Designing a minibinder against aegerolysin

The binder covers a patch of beta strands and adjoining loops on aegerolysin from Pseudomonadota, a surface that mixes valines and phenylalanines with polar and charged side chains. It has 66 residues and meets this patch mainly through two helices and the loop between them.

Target sequence: MNSKIDKDFSDEEKTLRAYAQWIEITVFVVNGDFEIKGAHLDWGKFHEPGNKNKEIYASQINGTIIKDEDSYTIASCGRENASSGTEGRFSLYDGDTEVFKYYWDCPWSGSNSDRLDVKDKEKYAVNKKGGGSTSGASGNIFITVVKKY

Starting binder: QGPGFLFFIEDEFLEDPEAFSLPVFKIALRASKKARKRYGGEELPRLKELEELAKRLIKEKKKKMQ

Computed backbone of the complex, before any changes:
């Protein structure tokens, strides 16, 4: 139970710490168009990249088509006025084929973690940089997807 | 074209270039030339290696299409 932390923090102090629990995932795609599906949060909020005060929702992210040689950024942080980090997931699809699933947890308290599950390494090369930080923000994550053939 | 694609070029493409189709070679070559202009050629020897390989493979694929 983190009730002592909640009792000792003002709403402003909670917001400062919640906003410090953040992730920005930029997905760049090559040799095909790809669709974001299954974006979901267990904790926190999605927001406009670069603007934690401008909340957006999973319905605005899901269905996004990332065109060949283009990118899209998913941003999330803890929710203001709460003891909240960010925890969530999304998948990238090539038509009806799931290419990868990405999961992250950047908690209010405890260690950061993430997982990238690539579904077909023969057809898709998927490279991830970032996500190694166990404390503080999860930070900037860069995922590149190349449809090999 | 952020830093993620440059990591892809060095980590994935150069290790197994024959697994990729012609469009990927062309995109990688274009990105490599752009990176060399931005960061300088002498400090990025792997990008010079990539450009030489990509030019050769593109030429070979064009010859086969004739």
């Amino acid at each position: 139970m983190n009730s002592k932390i909640d009792k000792d923090f003002s709403d402003e102090e909670k917001t400062l710490r919640a906003y410090a629990q953040w992730i920005e995932i930029t997905v760049f795609v090559v040799n095909g168009d790809f669709e974001i599906k299954g974006a979901h949060l267990d904790w926190g909020k999605f927001h406009e990249p670069g603007n934690k005060n401008k909340e957006i929702y999973a319905s605005q992210i899901n269905g996004t088509i990332i065109k060949d040689e283009d990118s899209y950024t998913i941003a999330s942080c803890g929710r203001e006025n709460a003891s909240s980090g960010t925890e969530g997931r999304f998948s990238l699809y090539d038509g009806d084929t799931e290419v990868f699933k990405y999961y992250w947890d950047c908690p209010w308290s405890g260690s950061n973690s993430d997982r990238l599950d690539v579904k077909d390494k023969e057809k898709y090369a998927v490279n991830k940089k970032g996500g190694g930080s166990t404390s503080g923000a999860s930070g900037n994550i860069f995922i590149t997807v190349v449809k090999k053939y | 074209q952020g830093p993620g694609f440059l990591f892809f070029i060095e980590d994935e493409f150069l290790e197994d270039p024959e697994a990729f189709s012609l469009p990927v070679f062309k995109i990688a070559l274009r990105a490599s030339k752009k990176a060399r202009k931005r960061y300088g050629g002498e400090e990025l020897p792997r990008l010079k290696e990539l450009e030489e390989l990509a030019k050769r493979l593109i030429k070979e694929k064009k010859k086969k299409m004739q």

All structures and outcomes here are computed predictions, and none has been confirmed by experiment. Each mutant makes replacements in the running best binder, initially the starting design, and is compared with it.

1. What does Ala19Trp do to a loop position that only grazes target Lys148? The mutant is far less likely to bind, by the model. No reliable pose emerges, perhaps because the loop cannot accommodate so large a ring here.

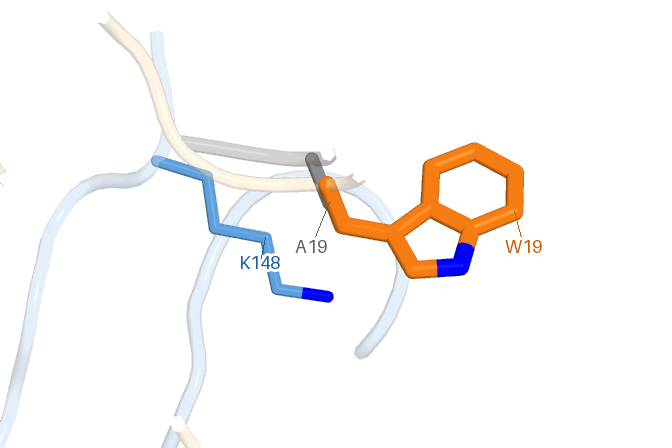
Ala19Trp beside target Lys148, with the old side chain gray, the new one orange and the target blue. Here and below, any dashes link polar atoms that lie close in one sampled model; the description keeps to bonds found in a majority of the models.

2. How does Gly4Leu + Ser21Tyr fare? Gly4, in the first helix, makes a backbone hydrogen bond to target Thr144, while loop residue Ser21 hydrogen-bonds to target Asn31 and the Lys148 backbone. The pair is predicted to be strongly deleterious. The binder's placement becomes uncertain, and either larger side chain could obstruct a close polar contact.

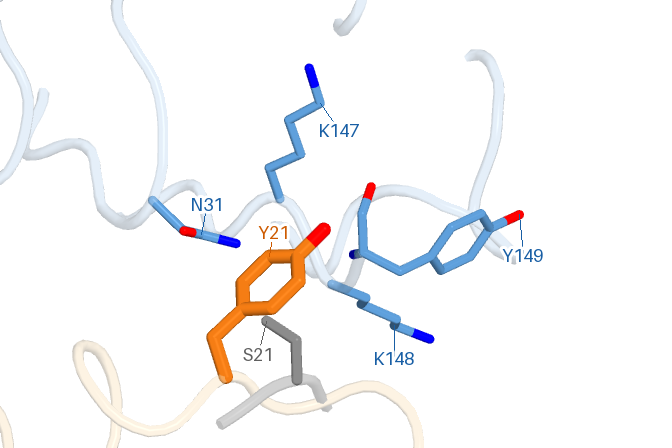
Ser21Tyr, overlaid on the earlier pose, near target Asn31, Lys148 and Tyr149.

3. What follows from Phe7Glu + Ala19Tyr + Val24His + Ile27Tyr? Phe7 rests against target Lys129 and Ala19 grazes Lys148; on the second helix, Val24 meets target Asn31 and Val146, and Ile27 meets target Val30 and Glu69. The mutant is far inferior by the score. It has no dependable pose, and the four effects cannot be separated.

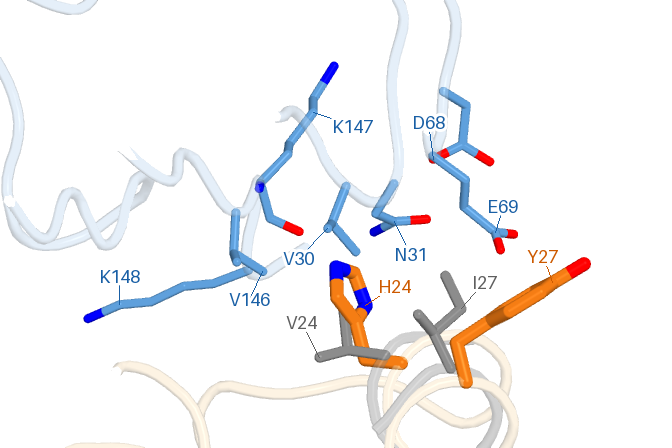
Val24His + Ile27Tyr, overlaid on the earlier pose, near target Val30, Asn31, Glu69 and Val146.

4. What happens when Asp11Arg reverses a first-helix charge that pairs with target Lys129? The replacement is predicted to be about neutral and is not kept. Arg11 finds no lasting partner; Gly4, Phe7 and Phe20 lose contacts, while Phe5 gains target Val146. The salt bridge seems dispensable, as ion pairs exposed to water often are.

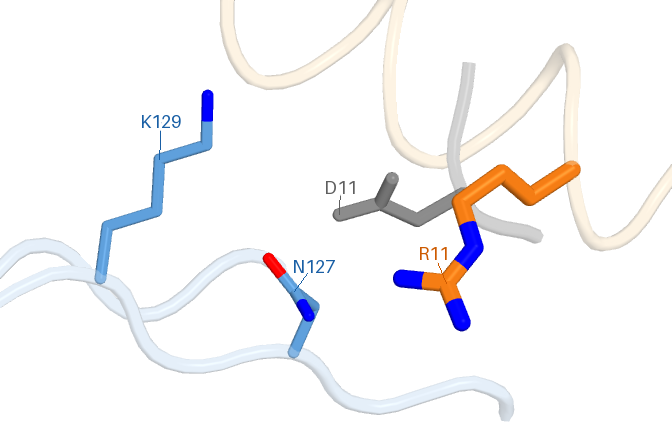
Asp11Arg with target Asn127 and Lys129.

5. How does Val24His alone affect the contact with target Asn31 and Val146? By the model, binding becomes much less likely. No clear pose remains, suggesting that a larger, polar ring fits poorly where compact valine meets another valine.

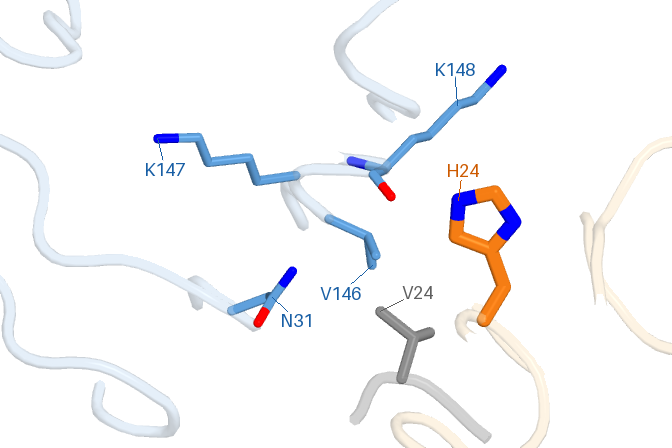
Val24His with target Asn31 and Val146.

6. What comes of Phe8Gln + Asp11Ala + Phe20Met + Arg30Lys? First-helix Phe8 covers target Ala125, Thr144 and Val146, and loop residue Phe20 covers target Ala125, Val146 and Lys148. Asp11 and second-helix Arg30 pair with target Lys129 and Glu69, respectively. The set is predicted to be highly deleterious. Docking is uncertain, plausibly because two rings no longer cover this largely nonpolar patch.

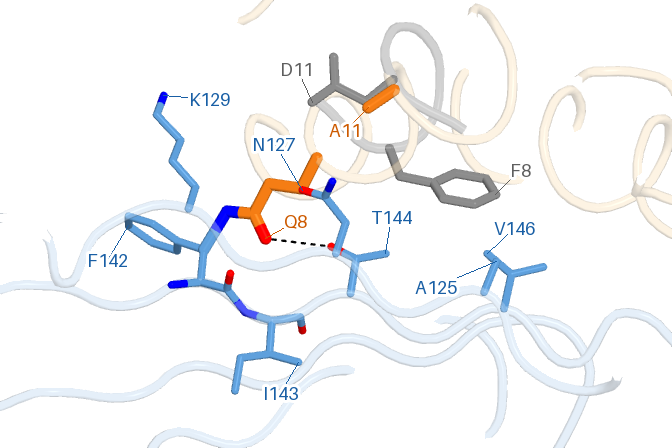
Phe8Gln + Asp11Ala with target Ala125, Lys129, Thr144 and Val146.

7. What does Phe5Leu change, where the first helix lies against target Phe28 and Val30 and makes a backbone hydrogen bond to target Thr144? The mutant is inferior by the score. It cannot be placed reliably; leucine stays hydrophobic but may lack the broad face that suits this spot.

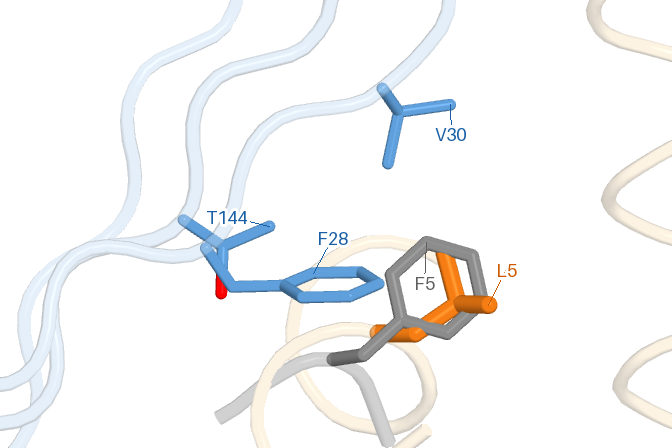
Phe5Leu with target Phe28, Val30 and Thr144.

8. How does Phe7Tyr + Ile27Glu compare, given that Phe7 touches target Lys129 and Ile27 touches target Val30 and Glu69? The model makes it far less likely to bind. No trustworthy pose results. A carboxylate beside target Glu69 could be repelled, though the tyrosine may also contribute.

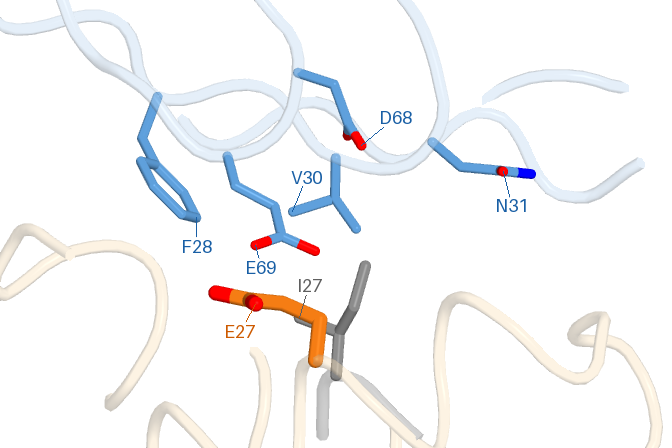
Ile27Glu with target Val30, Asp68 and Glu69.

9. What does Ser21Leu do at the loop's hydrogen bonds to target Asn31 and Lys148? It is predicted to be severely deleterious. The pose is unresolved. Leucine adds bulk and has no hydroxyl, so serine's small size, its hydrogen bonding or both probably matter.

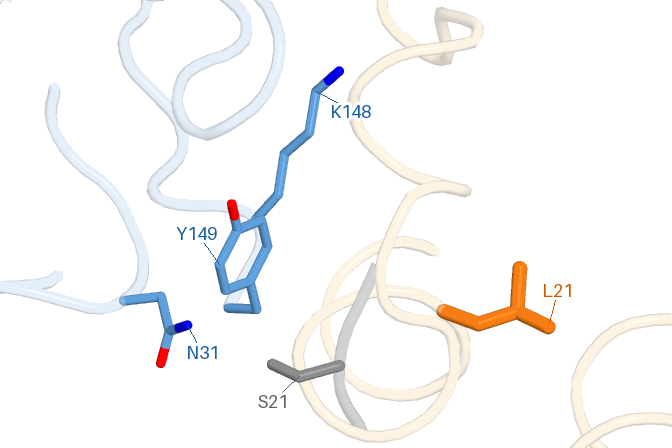
Ser21Leu, overlaid on the earlier pose, near target Asn31, Lys148 and Tyr149.

10. Where does Gly4Leu + Asp11Val + Phe20Trp + Val24Leu lead? Gly4 bonds to target Thr144, Asp11 pairs with target Lys129, and Phe20 and Val24 share target Val146. By the score, the mutant is greatly inferior. No convincing complex forms, possibly because the added bulk crowds the strands.

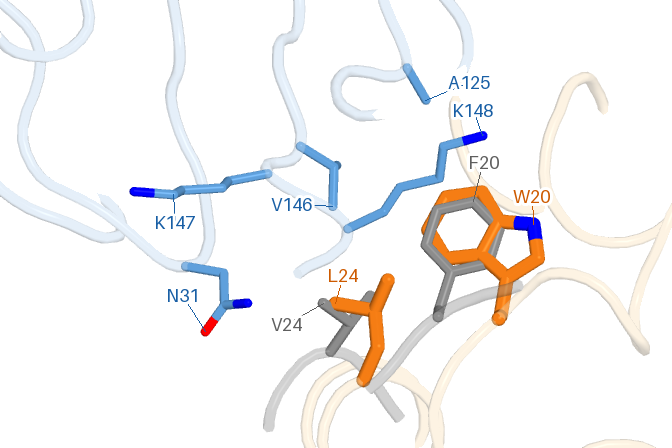
Phe20Trp + Val24Leu with target Asn31, Ala125, Val146 and Lys148.

11. What is the effect of Glu10Gln, at a first-helix position with no stable target contact? The mutant is far more likely to bind, by the model, and becomes the running best. Gln10 has no partner either, but Phe8 gains target Asn127, Glu12 forms a salt bridge with target Lys148, and Ser21 reaches target Tyr149. Pro3, Gly4 and Phe5 lose contacts. Removing the charge may let the helix settle differently, although the contacts do not show how.

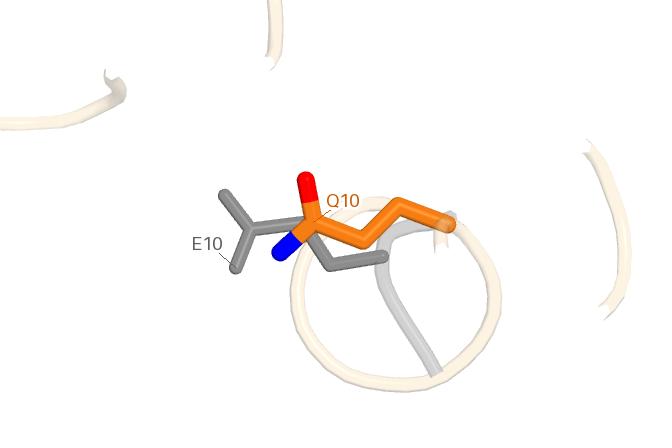
Glu10Gln, with the old binder overlaid on the new pose and no target residue near enough to draw.

12. How does Gln1Ser + Glu12Arg + Ile27Glu + Arg30Met perform? Gln1 touches target Phe28, Glu12 pairs with target Lys148, Ile27 meets target Val30, Asn31 and Glu69, and Arg30 pairs with that same glutamate. The combination is predicted to be strongly deleterious. Its placement is unclear; Arg12 and Glu27 could each face a like charge on the target.

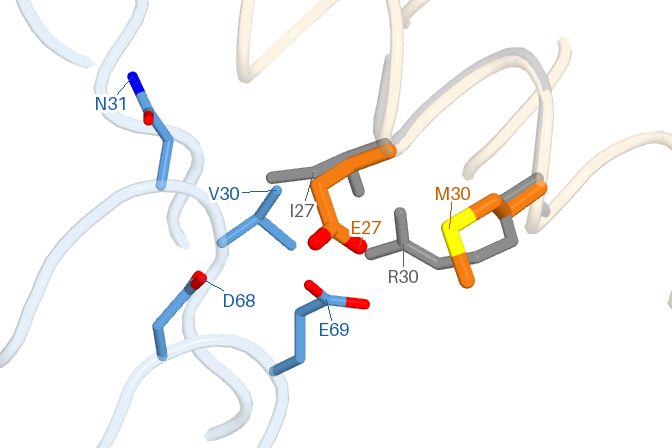
Ile27Glu + Arg30Met, overlaid on the earlier pose, near target Val30, Asp68 and Glu69.

13. What happens when Phe5Tyr adds a hydroxyl to the ring now resting on target Val30? The result is far inferior by the score. Tyr5 touches target Phe28, Val30 and Thr144, so its contacts do not explain the drop. The hydroxyl may be costly to bury in this particular pose.

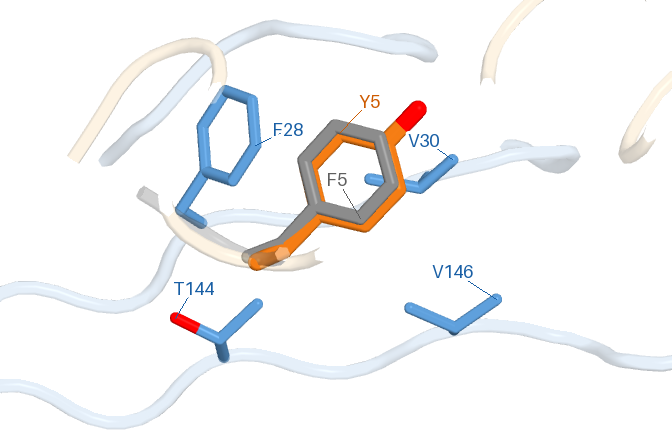
Phe5Tyr with target Phe28, Val30 and Thr144.

14. What about Phe5Met, at the same contact with target Val30? This mutant is much less likely to bind, by the model. It lacks a dependable pose, and a flexible chain seems a poor substitute for a rigid ring.

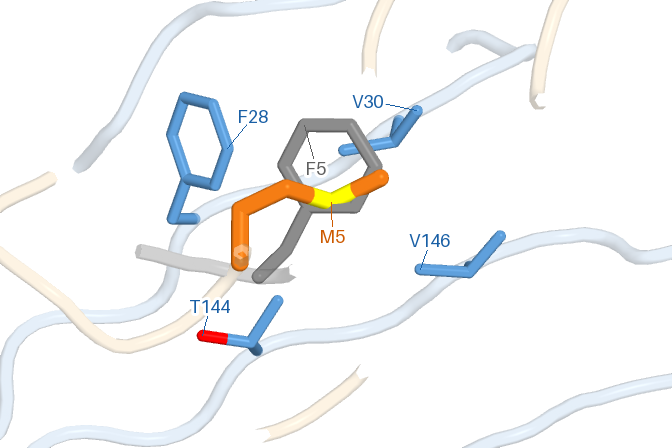
Phe5Met with target Phe28, Val30 and Thr144.

15. What results from Phe8Leu + Ala19Phe + Phe20Glu + Arg30Thr? Phe8 covers target Ala125, Asn127 and Thr144, Ala19 and Phe20 adjoin target Lys148, and Arg30 pairs with target Glu69. The predicted effect is highly deleterious. No reliable arrangement appears; lost aromatic packing, bulk at position 19 and the missing salt bridge are all possible causes.

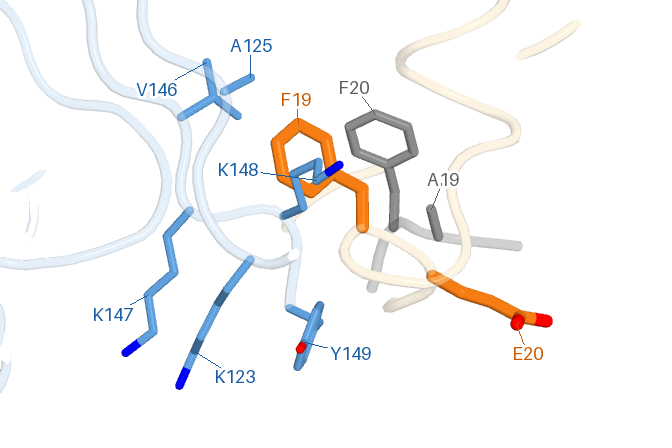
Ala19Phe + Phe20Glu, overlaid on the earlier pose, near target Ala125, Val146 and Lys148.

16. How does Phe5Tyr + Phe7Trp + Ala19Ser + Ile27Phe fare? Phe5 touches target Val30, Phe7 now has no stable partner, Ala19 grazes target Lys148 and Tyr149, and Ile27 meets target Val30, Asn31 and Glu69. The mutant is superior by the score, and all four replacements enter the running best. The binder shifts: Trp7 takes over from Phe8 on target Ala125, Asn127 and Thr144, and Phe8 moves to target Val146. Phe27 covers target Phe28, Val30 and Glu69, Ser19 stays marginal, and Tyr5 makes no lasting contact. The new rings may pack better, or the shift may relieve the tyrosine's cost.

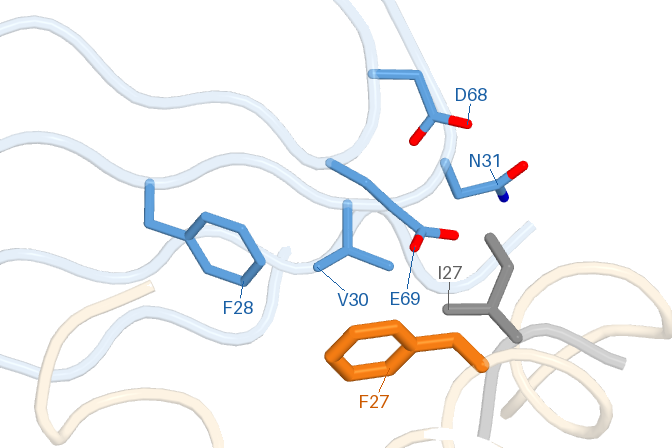
Ile27Phe with target Phe28, Val30 and Glu69.

17. What does Gln1Met + Tyr5Ile + Ser19Ala + Arg30Tyr do? Gln1 and Tyr5 lack stable partners, Ser19 brushes target Lys148 and Tyr149, and Arg30 pairs with target Glu69. The set is predicted to be deleterious. Met1 and Ile5 only skim target Phe28, Ala19 remains marginal, and Tyr30 holds no contact. Losing the salt bridge is a plausible cause.

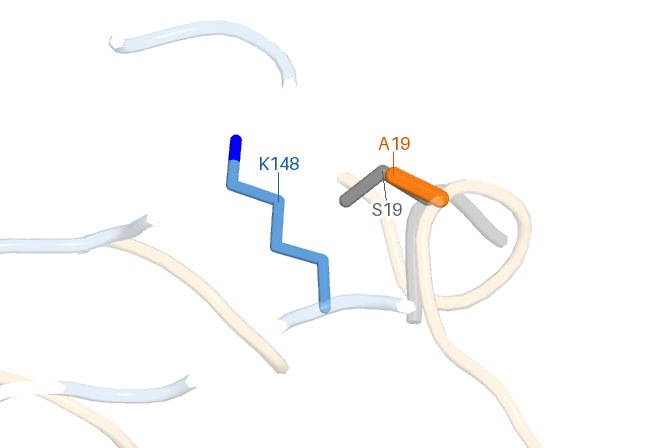
Ser19Ala with target Lys148.

18. What follows from Ser19Ala + Arg36Ala, where Ser19 brushes target Lys148 and Tyr149 and second-helix Arg36 has no lasting target contact? The pair is predicted to be strongly beneficial and joins the running best. Neither position changes its contacts, but Tyr5 gains target Phe28 and Thr144, Phe8 regains target Ala125, and Trp7 leaves target Ala125, Val126 and Asn127. The effect appears indirect, and neither replacement can take the credit alone.

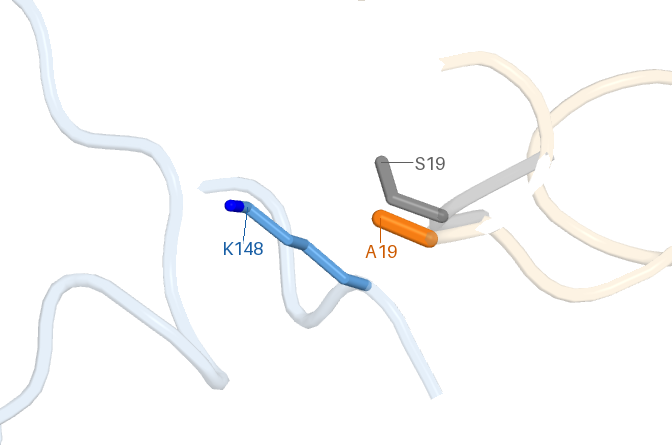
Ser19Ala beside target Lys148.

19. How does Val24Ala + Arg30Lys compare, with Val24 set against target Asn31 and Val146 and Arg30 paired with target Glu69? By the model, it is far less likely to bind. Lys30 keeps the salt bridge, whereas Ala24 loses target Val146 and only grazes target Asn31, Lys147 and Lys148. A packing gap is the likelier cause, though lysine may contribute.

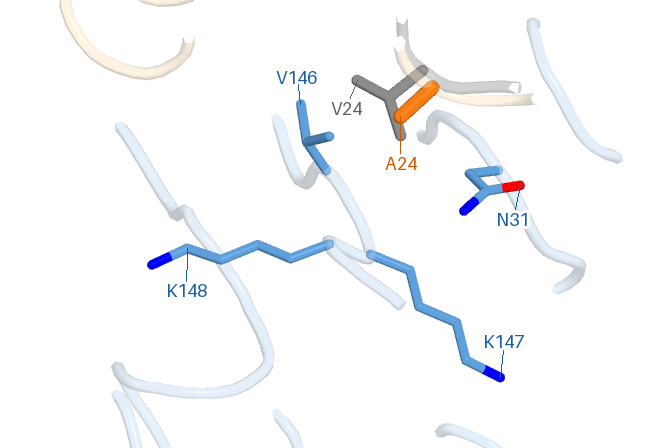
Val24Ala with target Asn31, Val146, Lys147 and Lys148.

The overall best is mutant 18, which carries Phe5Tyr + Phe7Trp + Glu10Gln + Ile27Phe + Arg36Ala. It is far superior to the start by the score, and its interface is predicted with confidence.

Final binder: QGPGYLWFIQDEFLEDPEAFSLPVFKFALRASKKAAKRYGGEELPRLKELEELAKRLIKEKKKKMQ

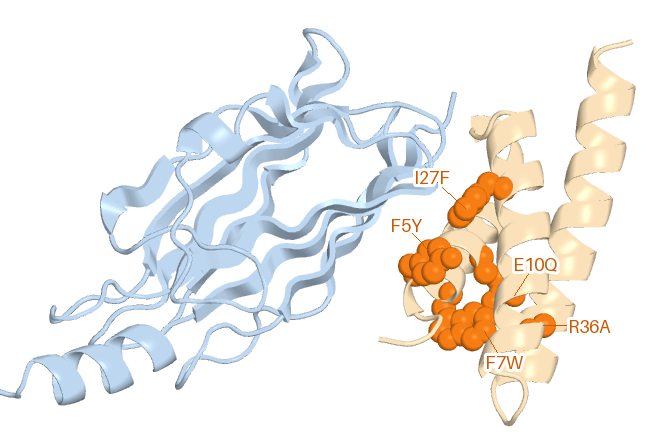
The final complex, with the target pale blue, the binder pale orange and side chains that differ from the start as orange spheres.

The predictions favor hydrophobic cover across the target's strands. On the first helix, Tyr5 lies on target Phe28, Phe142 and Thr144, Phe8 on target Ala125, Val126, Asn127 and Thr144, and Ile9 on target Val146. Position 5 seems to want a ring, with tyrosine favored only alongside other replacements. In the loop, Phe20 covers target Val146 and Lys148, and a small hydrogen-bonding serine at position 21 engages target Asn31 and the Lys148 backbone. On the second helix, the favored residues are a compact valine at 24, phenylalanine at 27 over target Phe28 and Val30, and arginine at 30 facing target Glu69. Away from the contacts, glutamine is favored over glutamate at binder position 10.

The predictions most clearly disfavor a large ring at binder position 19, leucine at 21, histidine at 24 and nonaromatic side chains at 5. Evidence from combined replacements, which is less certain, also argues against shrinking Val24, placing an acid at 27, removing the charge at 30 or giving up the rings at 8 and 20.